# Side-chain substitutions in a minibinder against a Gallibacterium protein

The target is an aminoglycoside phosphotransferase domain-containing protein from Gallibacterium. The site lies mainly on its β-strands, which offer hydrophobic side chains, polar side chains and exposed backbone.

Target sequence: MTRGSEIITIADQRYVVRYQTPELALLGVDRAREAAVLNYLAAVDNKAMIFPTMIEQHSQQLVVSYIWGKTAKKWTKPLLKKVAVALKQLQQQTVFAALDEVNIIERCSALAKYAPNLIAPTIEPQLTELKSLCHFDLHLGNIVKTGQKLAFIDWEYAGSAHPFWELALFLQANHLTKRQENYFLKHYFSDHPLLSFRQWQAQKKSCLQWADYLIALWLICHQQLN

Starting minibinder, 85 residues: LSPQQQQIARKFAAILTAELDAGNVTNVRRLQEFANEFIRKEEIRTGGDPALFPPRFIVYLVIIGVELFLEYEERERRLGRYRPQ

The binder meets the site with two helices. Helix 2 runs along target Glu6 to Ala11, while helix 3 covers a surface that includes target Ile10, Tyr15, Val17 and Val63. All structures here are computed, and every statement about binding comes from a prediction rather than a measurement. Each step modifies the current lead, the best design so far, and is compared with it.

## Step 1: R77L/Y82F

Binder Arg77, in helix 3, has no lasting contact with the target, and loop residue Tyr82 only grazes target Thr2. With both replaced, predicted binding is about the same. Both new side chains rest against target Met1, but covering this chain end apparently adds little. The starting design remains the current lead.

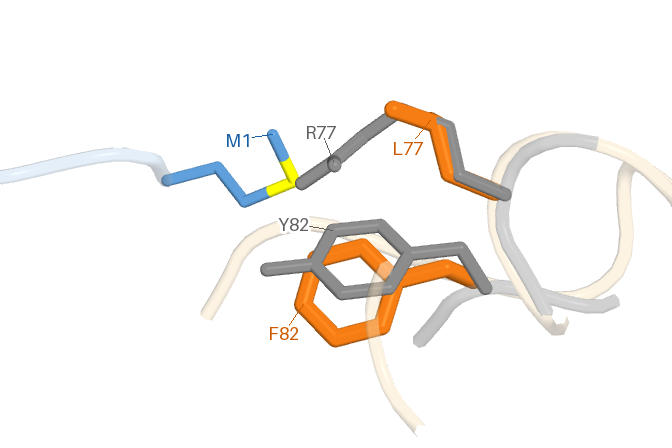
R77L/Y82F near target Met1, with the old binder laid onto the new pose; old side chains are gray, new ones orange and target residues blue. The close-ups each come from a single predicted structure, whose polar contacts are dashed; the discussion ignores those that don't recur across predictions.

## Step 2: Q32E

Binder Gln32, in helix 2, lies against target Ile8 and hydrogen-bonds to the backbone of target Thr9. Predicted affinity increases with glutamate, and Q32E is carried forward.

Glu32 keeps both interactions and also packs against target Thr9. Elsewhere, binder Ala35 meets target Ile10, and binder Ile58 meets target Ala11. No salt bridge appears, so the benefit may come from closer seating along the strand.

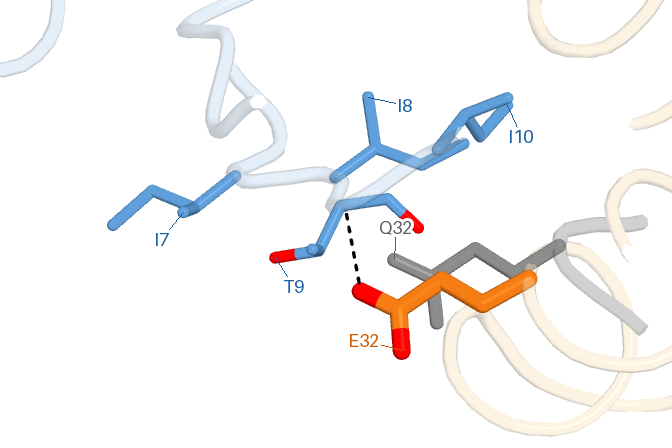
Q32E beside target Ile7, Ile8, Thr9 and Ile10.

## Step 3: V62I

Binder Val62, in helix 3, contacts target Ile10. Isoleucine gives stronger predicted binding and joins the current lead.

Ile62 reaches target Tyr15 as well as Ile10, so the extra carbon probably fills hydrophobic space. Binder Val28 and Phe69 also pick up target Met1, while binder Ile58 loses target Ala11.

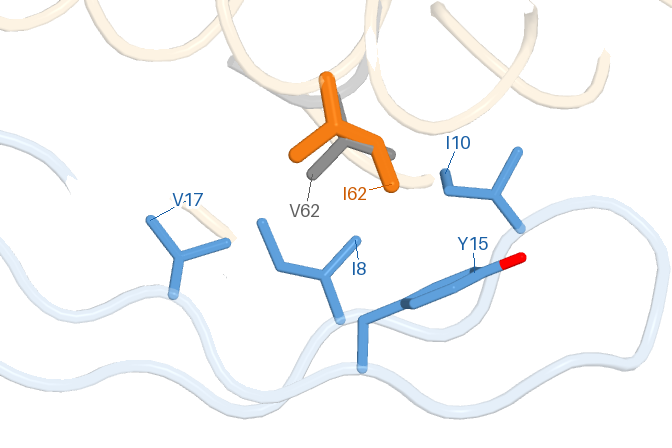
V62I among target Ile8, Ile10, Tyr15 and Val17.

## Step 4: V66Y/L70K

Further along helix 3, binder Val66 touches target Val17 and Gln61, and binder Leu70 touches target Met1 and Tyr19. Predicted binding is far weaker, and the pair is discarded.

Tyr66 keeps valine's partners and adds target Glu6, but Lys70 hardly reaches target Tyr19, and binder Val28 and Phe69 lose target Met1. Losing leucine's packing or burying tyrosine's hydroxyl could be costly; this step cannot separate the two.

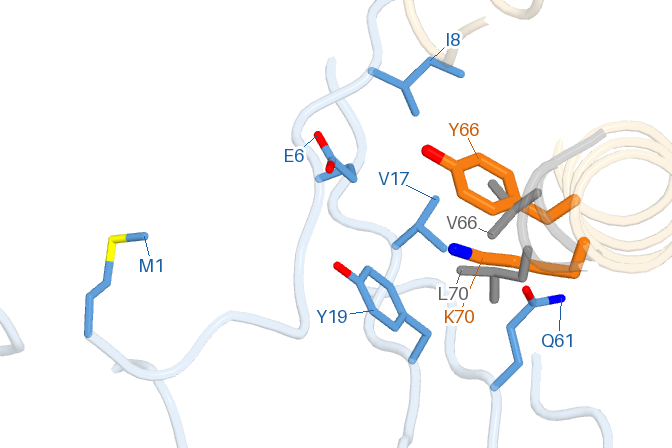
V66Y/L70K with target Met1, Glu6, Val17, Tyr19 and Gln61.

## Step 5: E67S

Binder Glu67, in helix 3, just brushes target Gln61. Serine leaves predicted affinity essentially unchanged and is not kept. It hydrogen-bonds to target Gln61, but such a bond may merely replace one with water.

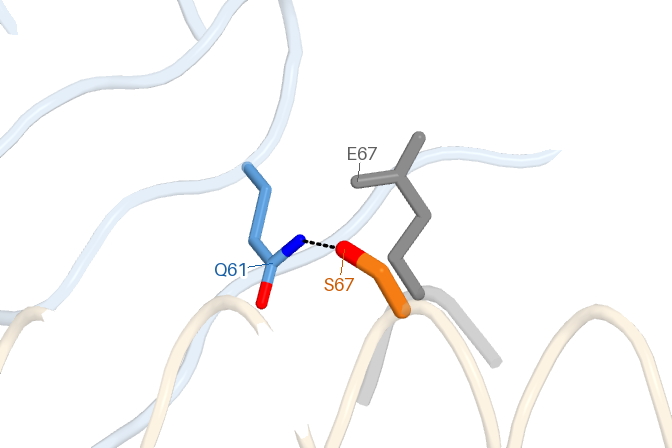
E67S next to target Gln61.

## Step 6: I62K/E67R

Binder Ile62 sits against target Ile10 and Tyr15, while binder Glu67 skims target Gln61. Predicted affinity decreases sharply, so the current lead stands.

The variant cannot be placed reliably, leaving its contacts unknown. Burying lysine's charge among hydrophobic residues is a plausible cause, although Arg67 may contribute.

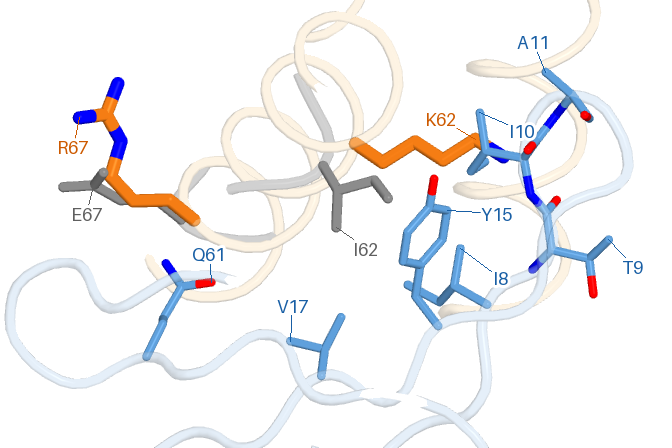
I62K/E67R laid onto the earlier design's pose, near target Ile8, Ile10, Tyr15, Val17 and Gln61.

## Step 7: I62L

Binder Ile62, in contact with target Ile10 and Tyr15, now becomes its isomer leucine. Predicted binding is comparable, and isoleucine stays.

Leu62 touches target Ile8, Ile10, Tyr15, Val17 and Val63. A longer list of neighbours need not mean a better interface, since both side chains probably bury a similar hydrophobic area.

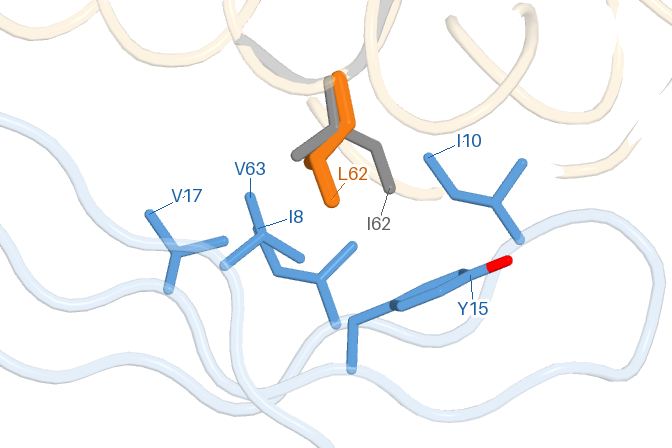
I62L among target Ile8, Ile10, Tyr15, Val17 and Val63.

## Step 8: R29M/N36F

In helix 2, binder Arg29 forms a salt bridge with target Glu6 and a hydrogen bond to the backbone of target Ile7. Binder Asn36 bonds to the backbone of target Thr9 and Ala11 and leans on Ile10. Predicted binding becomes much weaker, and neither substitution is retained.

No dependable pose emerges. Neither new side chain can reproduce those polar interactions, which probably align the helix with the strand, but the share of each loss is unknown.

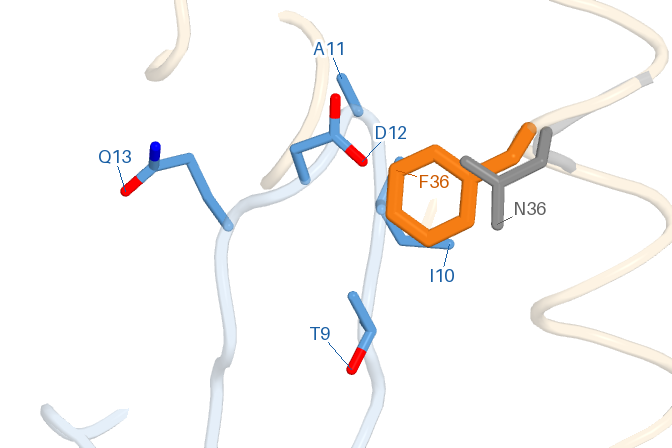
N36F laid onto the earlier design's pose, beside target Thr9 to Gln13.

## Step 9: P55Q/V66F

In helix 3, binder Pro55 makes only marginal contact with target Tyr15, and binder Val66 meets target Val17 and Gln61. Predicted affinity increases greatly, and both substitutions enter the current lead.

Gln55 lies against target Tyr15, and Phe66 spreads over target Met1, Glu6, Ile8 and Val17, although binder Val28 loses target Ile8. Better packing at either position could explain the gain. An aromatic ring evidently fits at 66, suggesting that step 4 suffers from the hydroxyl or from Lys70 rather than from ring size.

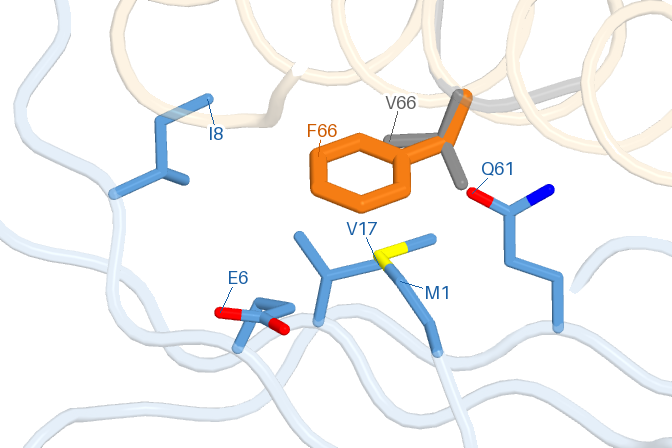
V66F with target Met1, Glu6, Ile8, Val17 and Gln61.

## Step 10: A35I

In the current lead, binder Ala35 of helix 2 scarcely reaches target Ile10. Predicted binding is stronger with isoleucine, which is kept.

Ile35 packs against target Ile10, and binder Ile62 gains target Ile8. The larger side chain likely closes a gap beside the hydrophobic patch.

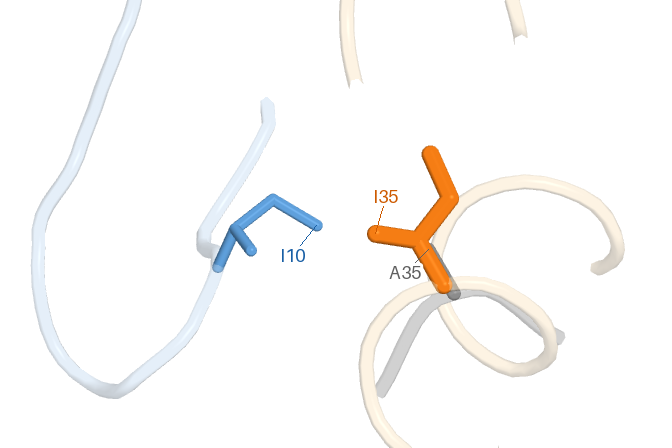
A35I beside target Ile10.

## Step 11: E67Q

Binder Glu67 now hydrogen-bonds to target His58. With glutamine, predicted affinity holds steady, and the current lead is unchanged.

Gln67 preserves the bond, suggesting that the charge is dispensable. An added backbone hydrogen bond between binder Ile63 and target Gln61 brings no evident advantage.

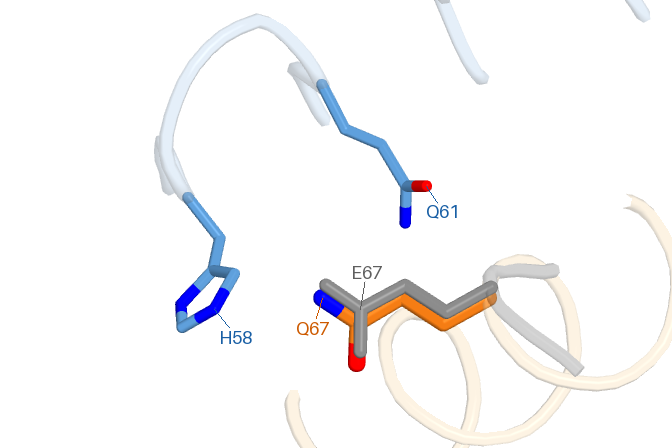
E67Q near target His58 and Gln61.

## Step 12: E67Y

Tyrosine next replaces binder Glu67, the partner of target His58. Predicted binding is again similar, and glutamate stays. Tyr67 loses the hydrogen bond and only grazes target Gln61, so that bond probably contributes little.

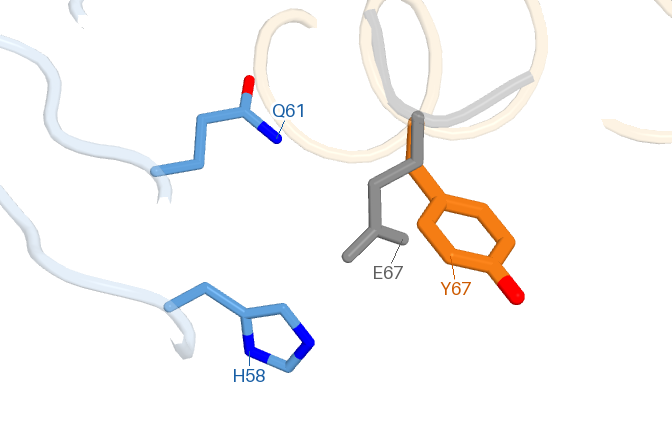
E67Y near target His58 and Gln61.

## Step 13: E32N

Binder Glu32 contacts target Ile8 and bonds to the backbone of target Thr9. Predicted affinity decreases with asparagine, which is dropped.

Asn32 retains both interactions, while binder Arg56 gains a salt bridge to target Glu56 and binder Ile58 meets target Tyr15. These contacts do not explain the decline. Shorter reach or loss of charge may matter, and the latter would also fit glutamate's advantage over glutamine.

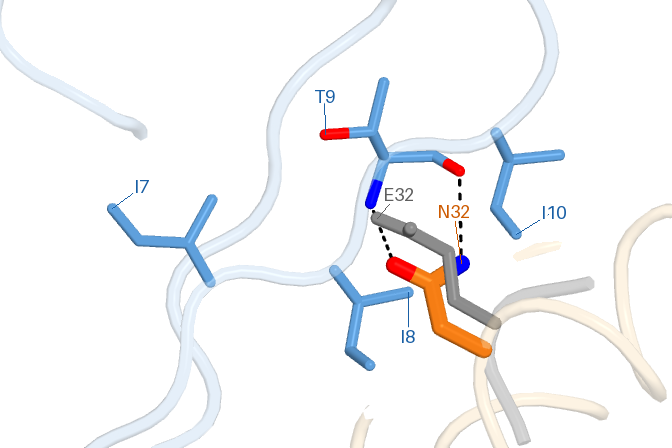
E32N beside target Ile7, Ile8, Thr9 and Ile10.

## Step 14: V28R

Binder Val28, in helix 2, rests on target Glu6. Arginine makes predicted binding weaker, so valine remains.

Arg28 keeps the contact and adds a salt bridge to target Glu6. However, the hydrogen bonds from binder Glu32 to target Thr9 and from binder Glu67 to target His58 disappear. Accommodating the long side chain may shift the binder enough to outweigh the charge pair.

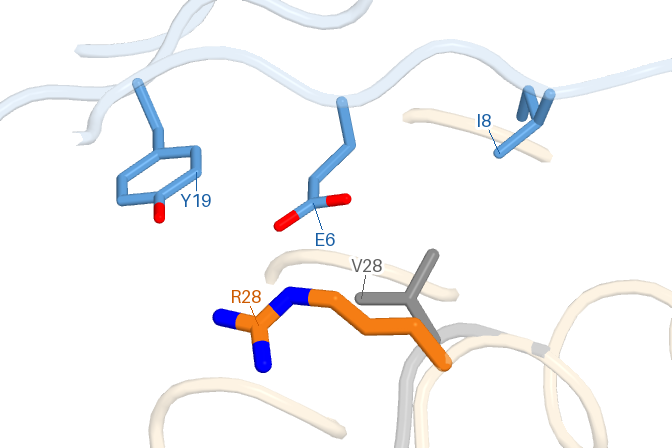
V28R with target Glu6, Ile8 and Tyr19.

## Step 15: V59I/I62T

In helix 3, binder Val59 touches target Tyr15, Ile55, Glu56 and Val63, while binder Ile62 covers target Ile8, Ile10 and Tyr15. Predicted affinity decreases, and the pair is set aside.

Ile59 loses target Ile55, and Thr62 only skims target Ile8, Ile10 and Val17. Binder Gln55 trades packing for a hydrogen bond with target Tyr15, binder Glu32 gains packing with target Thr9, and binder Glu67 loses its bond to target His58. A small polar residue at 62 plausibly underfills the patch, though V59I may share the cost.

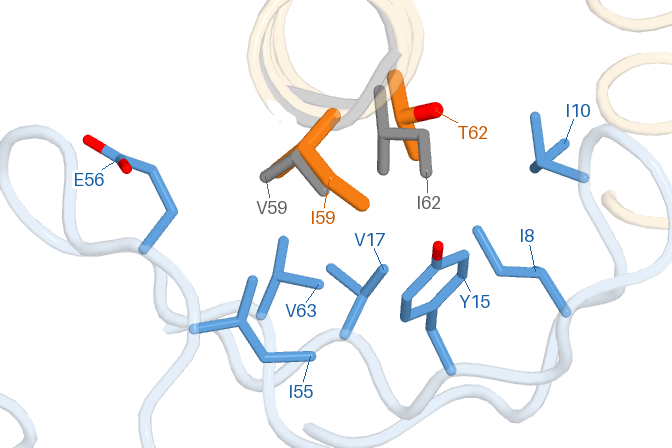
V59I/I62T among target Ile8, Ile10, Tyr15, Val17, Ile55, Glu56 and Val63.

## Step 16: E73M

Binder Glu73, in helix 3, lightly brushes target Thr2. Methionine makes no appreciable difference to predicted binding and is not adopted. It finds no stable target contact, suggesting that this position lies outside the working interface.

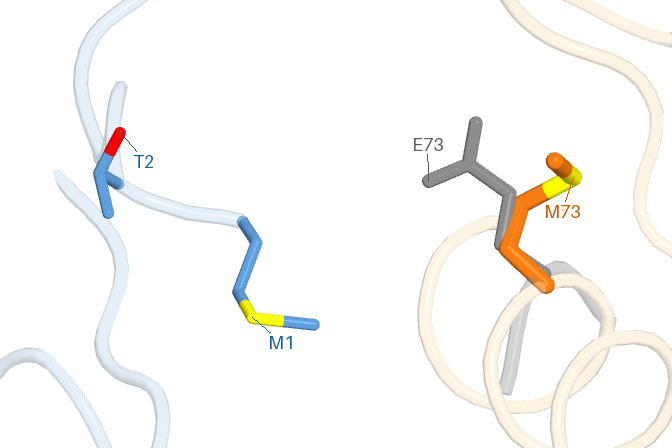
E73M near target Met1 and Thr2.

## Step 17: I35M

Binder Ile35 lies against target Ile10. Predicted affinity stays level with methionine, so isoleucine is retained. Met35 covers the same target residue, implying that hydrophobic reach matters more here than exact shape.

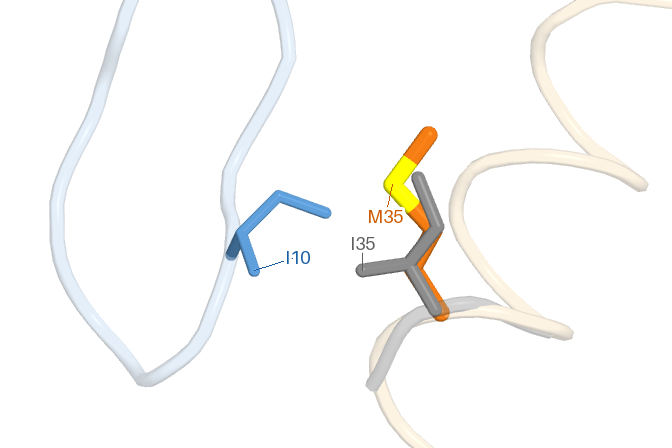
I35M beside target Ile10.

## The final design and what the target wants

The best design is the lead from step 10, carrying Q32E/A35I/P55Q/V62I/V66F. Its predicted binding is far stronger than that of the start, and its interface is modelled with confidence.

Final sequence: LSPQQQQIARKFAAILTAELDAGNVTNVRRLEEFINEFIRKEEIRTGGDPALFPQRFIVYLIIIGFELFLEYEERERRLGRYRPQ

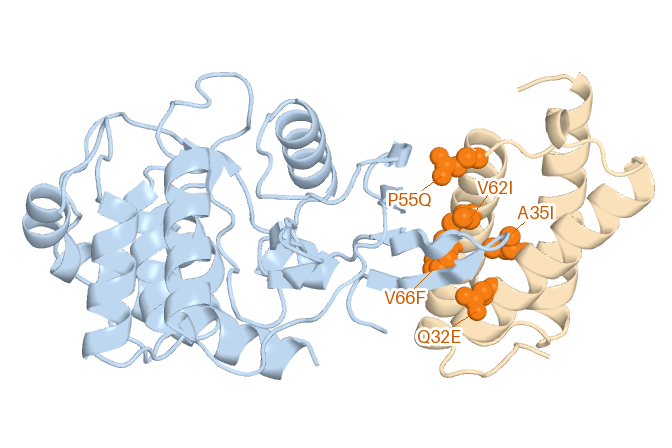
The final complex, with the target pale blue, the binder pale orange and side chains that differ from the start as orange spheres.

The predictions favor hydrophobic coverage of target Ile8, Ile10, Tyr15 and Val17. On the binder, this means isoleucine or leucine at 62 and isoleucine or methionine at 35. Phe66 and Gln55 are favored as a pair, their separate contributions unresolved. Binder Ile58, Val59, Ile63 and Leu70 complete the packing surface, though none is varied alone.

Along the target strand, the predictions favor binder side chains that hydrogen-bond to exposed backbone. Glutamate outperforms glutamine and asparagine at 32, and Arg29 and Asn36 are best retained, since replacing them together is costly. Nearby, compact valine is preferred to arginine at 28.

The changes to avoid, on the evidence of paired substitutions, are charged or small polar residues at binder position 62 and the combination of Tyr66 with Lys70. Binder positions 67, 73, 77 and 82 tolerate the substitutions tried but offer no predicted gain, even where a new contact appears.